# A nanobody against an aromatic face of ribosomal protein uS7

This site posed a mixed chemical problem. Aromatic side chains on the target (a cluster of phenylalanines, a tyrosine and a histidine) lay among charged residues and exposed backbone, so a binder had to cover greasy surface while satisfying the polar groups around it. The target was a small ribosomal subunit protein uS7 domain-containing protein, and the binder a 126-residue nanobody. All structures and binding effects described here were computed, not measured.

Target sequence: MEFVEEAFKIIEKKTKENPIKVFVKAIENAAPREEVVSIEYGGARYPKAVECAPQRRIDLALRYFVQGAYHSCFNKKKSFAESLAEEIINAYNLNKNSFAITKKLELERQADSAR

Starting nanobody: EVQLVESGGGLVQAGDSLRLSCTASGRSVNTVVTAWFRQAPGKEREFVSVIDPRFEFTDYADSVRGRFSISADSAKNTVYLQMNSLKPEDTAVYYCAVIENISNAIVDDEESYDHWGQGTQVTVSS

In silico complex, binder last:
Amino acid sequence: MEFVEEAFKIIEKKTKENPIKVFVKAIENAAPREEVVSIEYGGARYPKAVECAPQRRIDLALRYFVQGAYHSCFNKKKSFAESLAEEIINAYNLNKNSFAITKKLELERQADSAR
Amino acid sequence: EVQLVESGGGLVQAGDSLRLSCTASGRSVNTVVTAWFRQAPGKEREFVSVIDPRFEFTDYADSVRGRFSISADSAKNTVYLQMNSLKPEDTAVYYCAVIENISNAIVDDEESYDHWGQGTQVTVSS
Repeated sequence: MEFVEEAFKIIEKKTKENPIKVFVKAIENAAPREEVVSIEYGGARYPKAVECAPQRRIDLALRYFVQGAYHSCFNKKKSFAESLAEEIINAYNLNKNSFAITKKLELERQADSAR
Repeated sequence: EVQLVESGGGLVQAGDSLRLSCTASGRSVNTVVTAWFRQAPGKEREFVSVIDPRFEFTDYADSVRGRFSISADSAKNTVYLQMNSLKPEDTAVYYCAVIENISNAIVDDEESYDHWGQGTQVTVSS
């Protein structure tokens, strides 16, 4: 995908590190361990915490990186690739400005409450 | 080449609902970013809503948030804009547009969009 290659070039320039290493660490940091699902019980729907499967954890992290990049590339401020690079770098650094880090923490708090 | 055909426009009264369709050919709607823009008479074209099904992303302009809903149907290769609680201010020609490569895109900037439909008129009377 072209936008991944462009984002990796930006990551390398900004961090002076191997962008694949940065990306893998960002995924590890942003991947949620648990999520909430709705279960039906007695005619009503209730939240329940379940553990995320390993592949789903990675898929959710990637989805959040992209969603965060979209939210940052409005109003002619930044391109999508620039926004994605910043999102990944922020997640790599465990920075709460990362949409993915914030979303992970929200999901894990919701899962804790649904226990 | 990607071609887009809008449909579903018409004349309605304030408070009514309409559903616009954007049917694509040449590419699957599940592989591109699709947006709706609108242009009222004498005004610049403005962003309305965007969807990227690959990442379950949708977003809306503030003026339509809560009233409009965007969705995709891959079987029909169609993106829908469900417009509820329509107001006279929603009167415009509605266009769908796609971005094939989002790297340098700014999603609410019409200059980022590669392909456009011909538009469908929506008129909301008082």

Numbering runs sequentially along each chain, without an antibody scheme. Substitutions were always in the nanobody, and each trial started from the best design so far.

## The loops around target Tyr70 and Phe74

Trial 1 put tyrosine in place of Phe57, threonine in place of Ile106 and asparagine in place of Asp108. In CDR2, Phe57 had rested on target Gln67, Tyr70 and His71. In CDR3, Ile106 had touched target Phe74 and Lys76, while Asp108 had met Phe74 and hydrogen-bonded to the Asn75 backbone.

The predicted effect was positive, and all three were kept. Tyr57 stayed on Tyr70 and His71, Thr106 bonded to the target's Lys78 backbone, and Asn108 added packing and another hydrogen bond with Asn75. Better polar pairing may have outweighed a few packing contacts lost elsewhere.

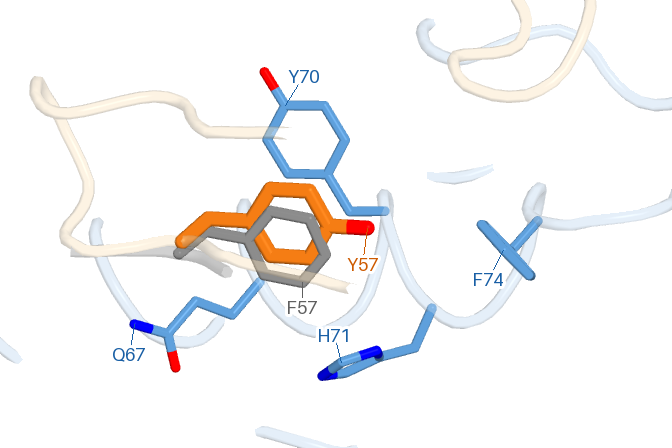
Tyrosine in place of Phe57 near target Gln67, Tyr70, His71 and Phe74, with the old side chain gray, the new one orange and target residues blue. Each close-up shows one of several predicted models, with close polar atoms joined by dashes; only those that persist from model to model count as bonds in the text.

Trial 2 used valine in place of Thr34, a CDR1 residue without steady target contact, and glycine in place of Ala105, which was hydrogen-bonded to target Phe80, backbone to backbone. The calculation favored the pair, and both were carried forward. Val34 also stayed clear of the target and Gly105 kept the same bond, so the contacts left the gain unexplained.

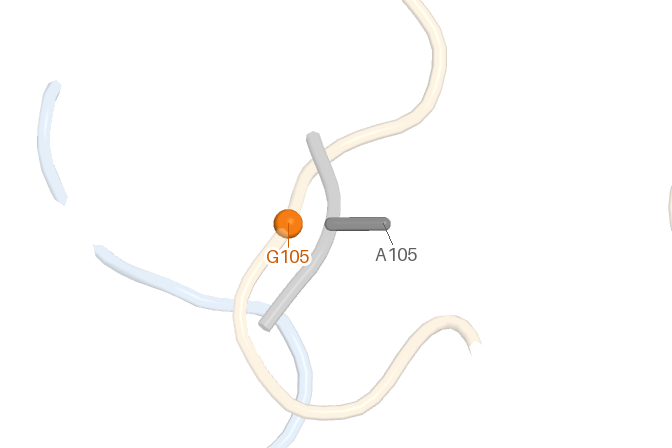
Glycine in place of Ala105, with no target residue near enough to draw.

## The CDR2 tip and the CDR3 backbone

Trial 3 placed tyrosine, aspartate and serine at the positions of Phe55, Glu56 and Asp59, respectively. Phe55 by then lay against target Met1, Phe3 and Val66, and Glu56 formed a salt bridge with target Arg63. Both bonded to target Gln67 through backbone, while Asp59 only grazed His71 and Phe74.

The set was predicted to diminish binding sharply, and no reliable binding mode emerged. A hydroxyl may have suited the nonpolar patch poorly, or the shorter acid may have fallen short of Arg63.

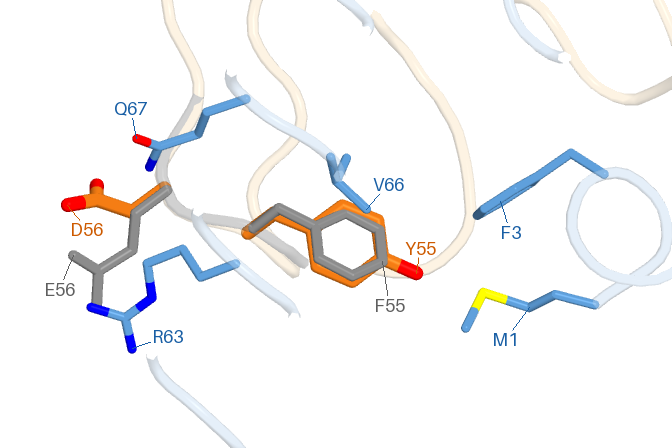
Tyrosine in place of Phe55 and aspartate in place of Glu56, overlaid on the earlier pose near target Met1, Phe3, Arg63, Val66 and Gln67.

Trial 4 introduced lysine in place of Ser103, proline in place of Asn104 and leucine in place of Asn108. Ser103 had touched target Phe3 and Glu6 and bonded to the Phe3 and Ala81 backbones. Asn104 had brushed target Ser79, and Asn108 had held Phe74 and Asn75.

A large loss of affinity was expected, and the complex could not be modelled with confidence. Lysine might have crowded a tight spot and proline strained the loop, while leucine could make no side-chain hydrogen bonds.

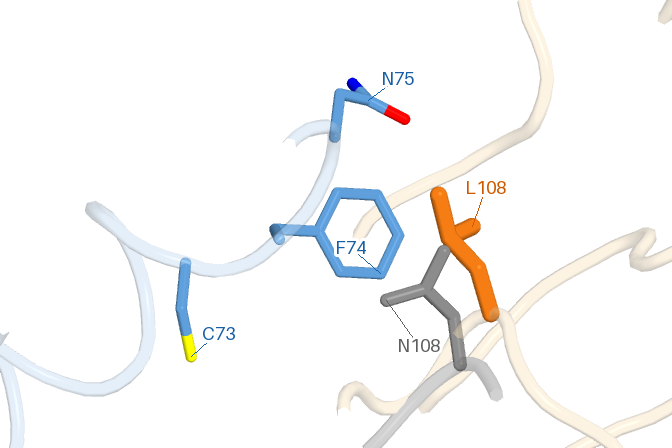
Leucine in place of Asn108 beside target Cys73, Phe74 and Asn75.

Trial 5 combined tyrosine in place of Phe55, proline in place of Ile102 and aspartate in place of Asn108. The old residues had contacted, in turn, the target's Met1, Phe3 and Val66 patch, its Phe3 and Phe80 rings, and Phe74 and Asn75. The calculation strongly disfavored this variant and left its placement uncertain. Proline plausibly gave up isoleucine's reach between the rings, though either other substitution could have contributed.

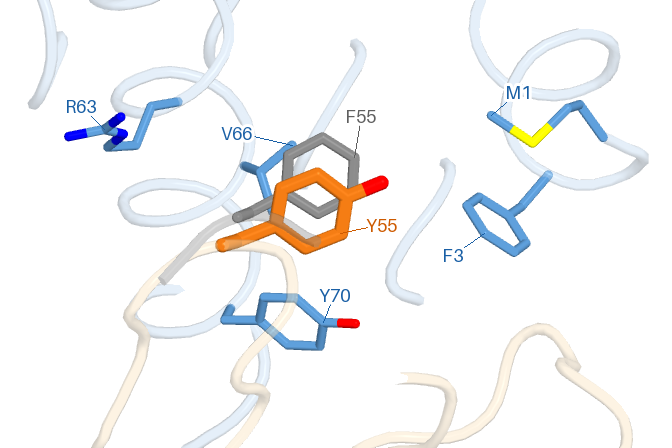
Tyrosine in place of Phe55 among target Met1, Phe3, Arg63, Val66 and Tyr70.

Trial 6 tested tyrosine in place of Phe55, phenylalanine in place of Tyr57 and alanine in place of Gly105. These positions had met the target's nonpolar patch, Tyr70 and His71, and the Phe80 backbone, respectively.

The predicted effect was strongly negative. Phe57 and Ala105 preserved their contacts, but Tyr55 lost Met1 and Phe3, and the binder's Ser103 lost its Phe3 hydrogen bond and Glu6 contact. This suggested a loosened grip on the target's N terminus, although Tyr55 was never tested alone.

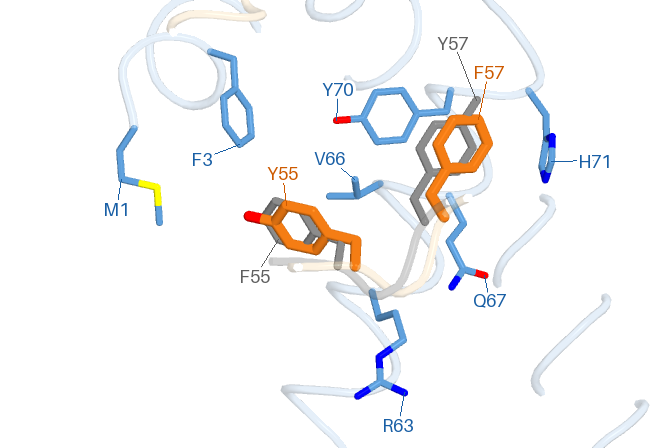
Tyrosine in place of Phe55 and phenylalanine in place of Tyr57, with target Met1, Phe3, Arg63, Val66, Gln67, Tyr70 and His71.

Trial 7 had valine in place of Phe55, the ring on the nonpolar patch, and serine in place of Thr106, which now touched target Cys73 and bonded to its backbone. Affinity was expected to fall steeply. The nanobody was modelled in a different orientation, with Val55 skimming target Tyr46 and Ser106 bonded to target Glu35. The smaller side chains perhaps no longer filled the original site.

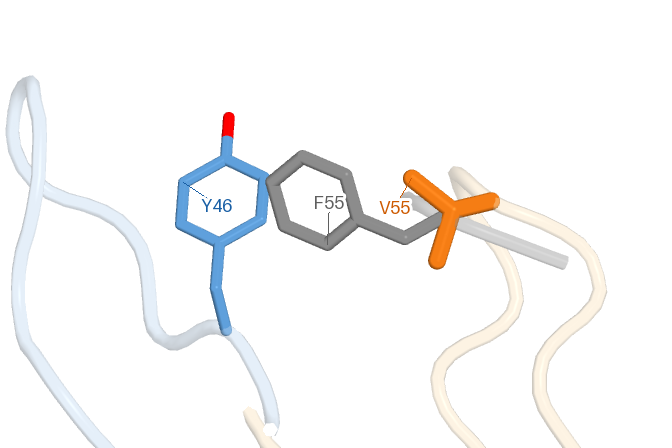
Valine in place of Phe55 near target Tyr46, with the old binder superimposed on the new pose.

## Target Glu2 and the surroundings of Tyr70

Trial 8 brought tryptophan in place of Pro53, aspartate in place of Asn101 and aspartate in place of Glu111. Only Asn101 had made steady target contact, touching and hydrogen-bonding to Glu2.

Together they were predicted to boost binding, and this became the best design so far. Trp53 and Asp111 made no steady contact, while Asp101 stayed against Glu2, trading the hydrogen bond for a nearby like charge. These contacts did not account for the gain, which may have involved loop shape.

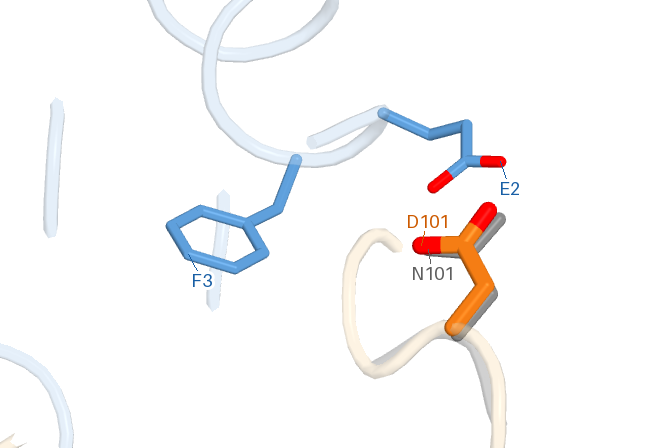
Aspartate in place of Asn101 next to target Glu2 and Phe3.

Trial 9 put methionine in place of both Asp52 and Tyr57, and isoleucine in place of Gly105. Asp52 had touched and hydrogen-bonded to target Tyr70, Tyr57 had lain on Tyr70 and His71, and Gly105 had paired with the Phe80 backbone. The calculation heavily disfavored the combination and found no dependable pose. Methionine could reproduce neither the carboxylate nor the flat ring, and isoleucine may have obstructed the backbone pairing.

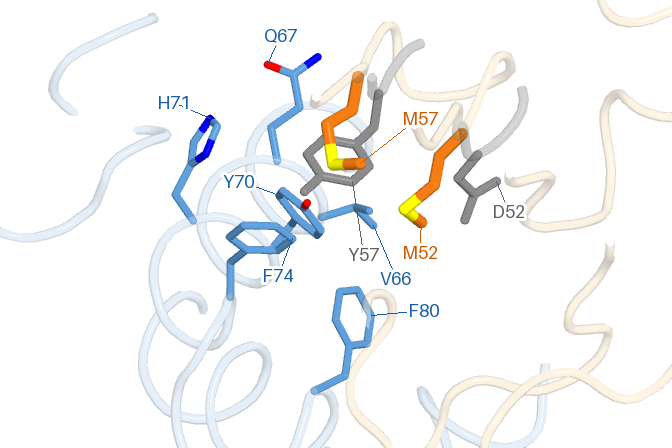
Methionine in place of Tyr57 and Asp52, with target Val66, Gln67, Tyr70, His71, Phe74 and Phe80.

Trial 10 tried leucine in place of Val33, tyrosine in place of Asp52 and phenylalanine in place of Asn108. Val33 had lightly touched target Tyr70, Asp52 had bonded to it, and Asn108 had bonded to target Asn75. Binding was predicted to diminish greatly, with no convincing complex. The larger side chains probably disrupted polar pairings and crowded the surface.

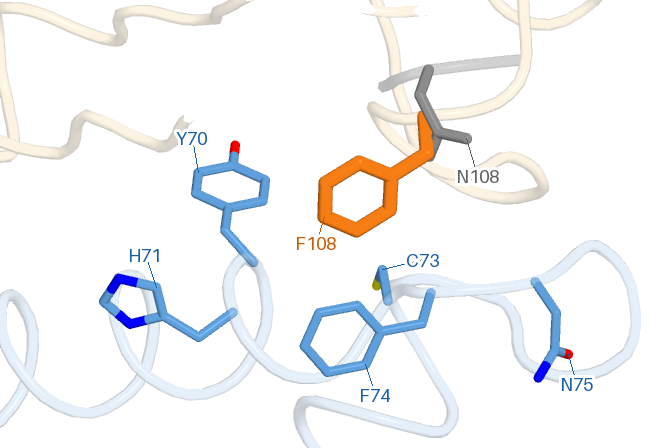
Phenylalanine in place of Asn108, with target Tyr70, His71, Cys73, Phe74 and Asn75.

Trial 11 used asparagine in place of Arg54, isoleucine in place of Glu56 and histidine in place of Asp101. Arg54 had grazed target Met1, Phe3 and Tyr70, Glu56 had paired with Arg63, and Asp101 had sat beside Glu2.

The predicted effect was large and negative, and the binding mode was unresolved. Losing the salt bridge was one likely cause, and any relief from removing the acid near Glu2 did not appear to compensate.

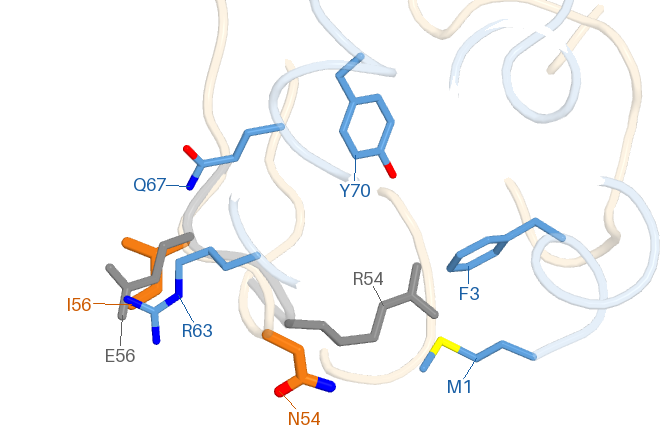
Isoleucine in place of Glu56 and asparagine in place of Arg54, overlaid on the earlier pose near target Met1, Phe3, Arg63, Gln67 and Tyr70.

## The target's aromatic patches and Asn75 loop

Trial 12 restored three starting residues: phenylalanine in place of Tyr57, alanine in place of Gly105 and aspartate in place of Asn108. The outgoing residues had engaged target Tyr70 and His71, the Phe80 backbone, and Phe74 and Asn75, respectively.

This was expected to reduce affinity substantially. Phe57 regained Gln67, Ala105 kept its bond, and the binder's Thr106 shifted from Cys73 to Phe74. Asp108 retained Phe74 and the Asn75 backbone bond but lost its other Asn75 contacts. That loss may have mattered, though trial 6 had shared the other two reversions and also fared poorly.

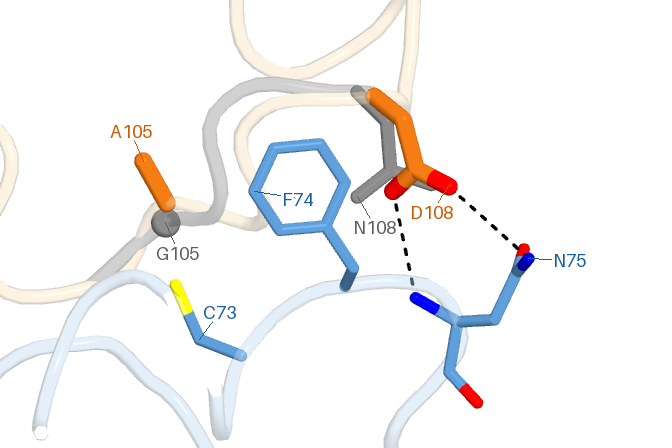
Aspartate in place of Asn108 and alanine in place of Gly105, with target Cys73, Phe74 and Asn75.

Trial 13 paired leucine in place of Phe55 with threonine in place of Ile102. Both old residues had touched target Phe3, with Phe55 also reaching Met1 and Val66, and Ile102 reaching Phe80. The pair was strongly disfavored by the calculation, which could not settle on a pose. Less nonpolar surface around Phe3 seemed a reasonable explanation.

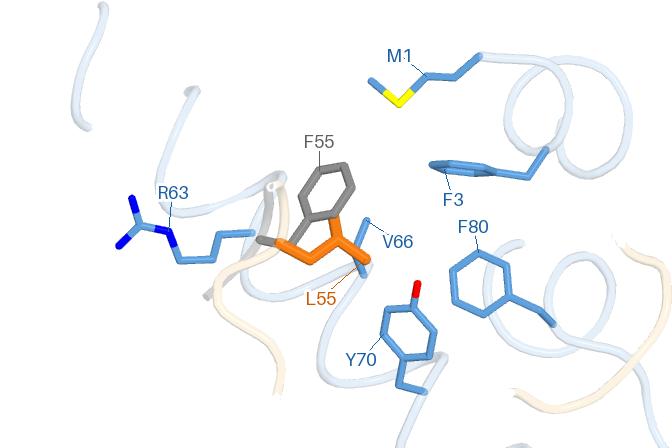
Leucine in place of Phe55, overlaid on the earlier pose among target Met1, Phe3, Arg63, Val66, Tyr70 and Phe80.

Trial 14 introduced isoleucine in place of Val33, lysine in place of Tyr57 and tryptophan in place of Asn108. Val33 had brushed target Tyr70, Tyr57 had covered Tyr70 and His71, and Asn108 had met Phe74 and Asn75. The predicted effect was severely negative, with no trustworthy placement. Lysine probably matched the rings poorly, and tryptophan was unlikely to mimic a small amide.

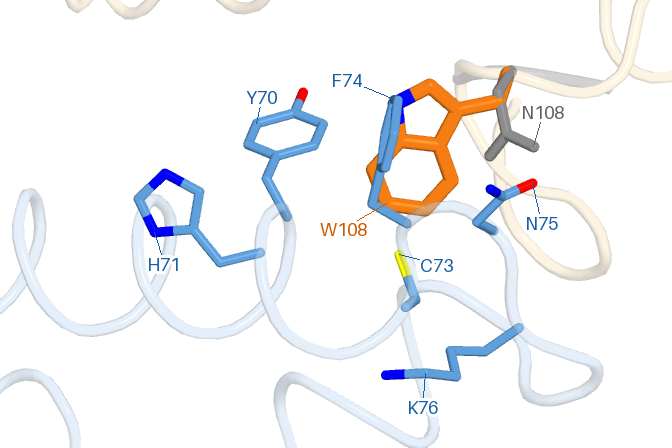
Tryptophan in place of Asn108, overlaid on the earlier pose near target Tyr70, His71, Cys73, Phe74, Asn75 and Lys76.

Trial 15 had isoleucine in place of Val34, glycine in place of Asn104 and valine in place of Thr106. Val34 had lacked steady target contact, Asn104 had skimmed target Ser79, and Thr106 had rested on Cys73.

The set was expected to reduce affinity, though less drastically. Ile34 and Gly104 left their contacts unchanged, while Val106 only grazed Cys73 and the neighboring loop. Since valine resembles threonine in shape, the missing hydroxyl may have mattered, as may glycine's flexibility.

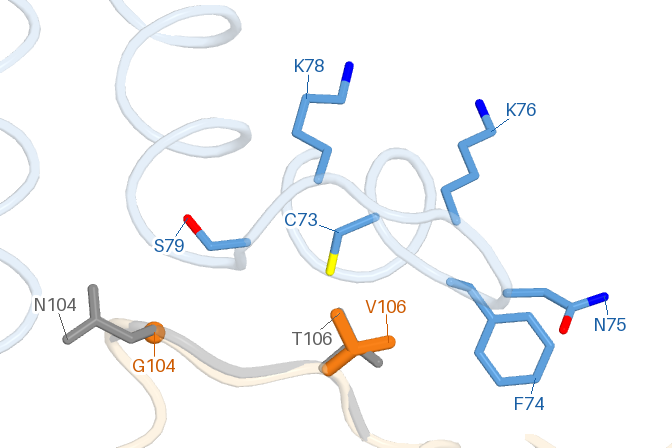
Valine in place of Thr106 and glycine in place of Asn104, with target Cys73, Phe74, Asn75, Lys76, Lys78 and Ser79.

Trial 16 tested aspartate in place of Phe55, alanine in place of Tyr57 and valine in place of Gly105. The two rings had covered the target's nonpolar patch and Tyr70 and His71, and the glycine had bonded to Phe80. Binding was predicted to diminish markedly, and no credible pose was found. Removing both rings and putting a charge on greasy surface likely undermined CDR2.

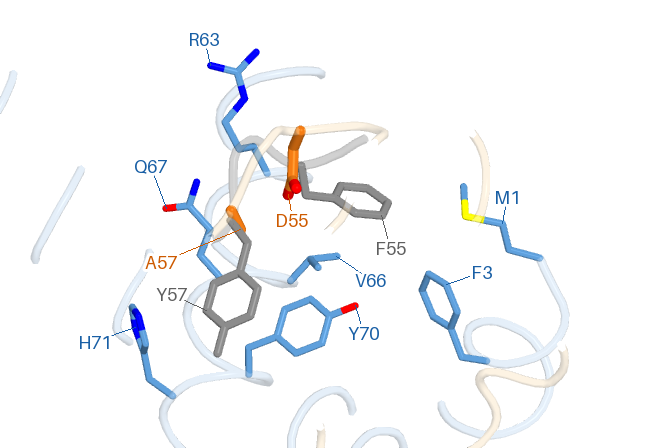
Aspartate in place of Phe55 and alanine in place of Tyr57, overlaid on the earlier pose near target Met1, Phe3, Arg63, Val66, Gln67, Tyr70 and His71.

## The interface as a whole

The best design overall came from trial 8 and carried Val34, Trp53, Tyr57, Asp101, Gly105, Thr106, Asn108 and Asp111. Its interface was modelled confidently, and the calculation strongly favored it over the start.

Final nanobody: EVQLVESGGGLVQAGDSLRLSCTASGRSVNTVVVAWFRQAPGKEREFVSVIDWRFEYTDYADSVRGRFSISADSAKNTVYLQMNSLKPEDTAVYYCAVIEDISNGTVNDEDSYDHWGQGTQVTVSS

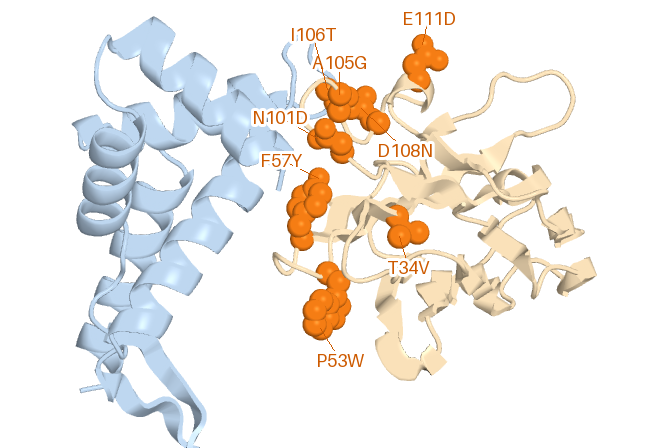
The final complex, with the target pale blue, the binder pale orange and side chains differing from the start as orange spheres.

Because substitutions came in groups, preferences at single positions remained inferences. The predictions favored nonpolar cover from the binder's Phe55 and Ile102 around target Phe3, Tyr57 on target Tyr70 and His71, and framework Phe47 with Val107 on target Phe74. They favored binder acids at 52 and 56, facing target Tyr70 and Arg63. In CDR3 they favored small residues, Ser103 and Gly105, along the target backbone, Thr106 beside target Cys73, and the neutral amide of Asn108 against target Asn75.

The predictions disfavored combinations that replaced Phe55, shortened or removed the acid at 56, put proline in CDR3, or added bulk at 52, 103, 105 or 108. Extra hydrophobic bulk appeared to be a poor exchange for a well-placed polar partner.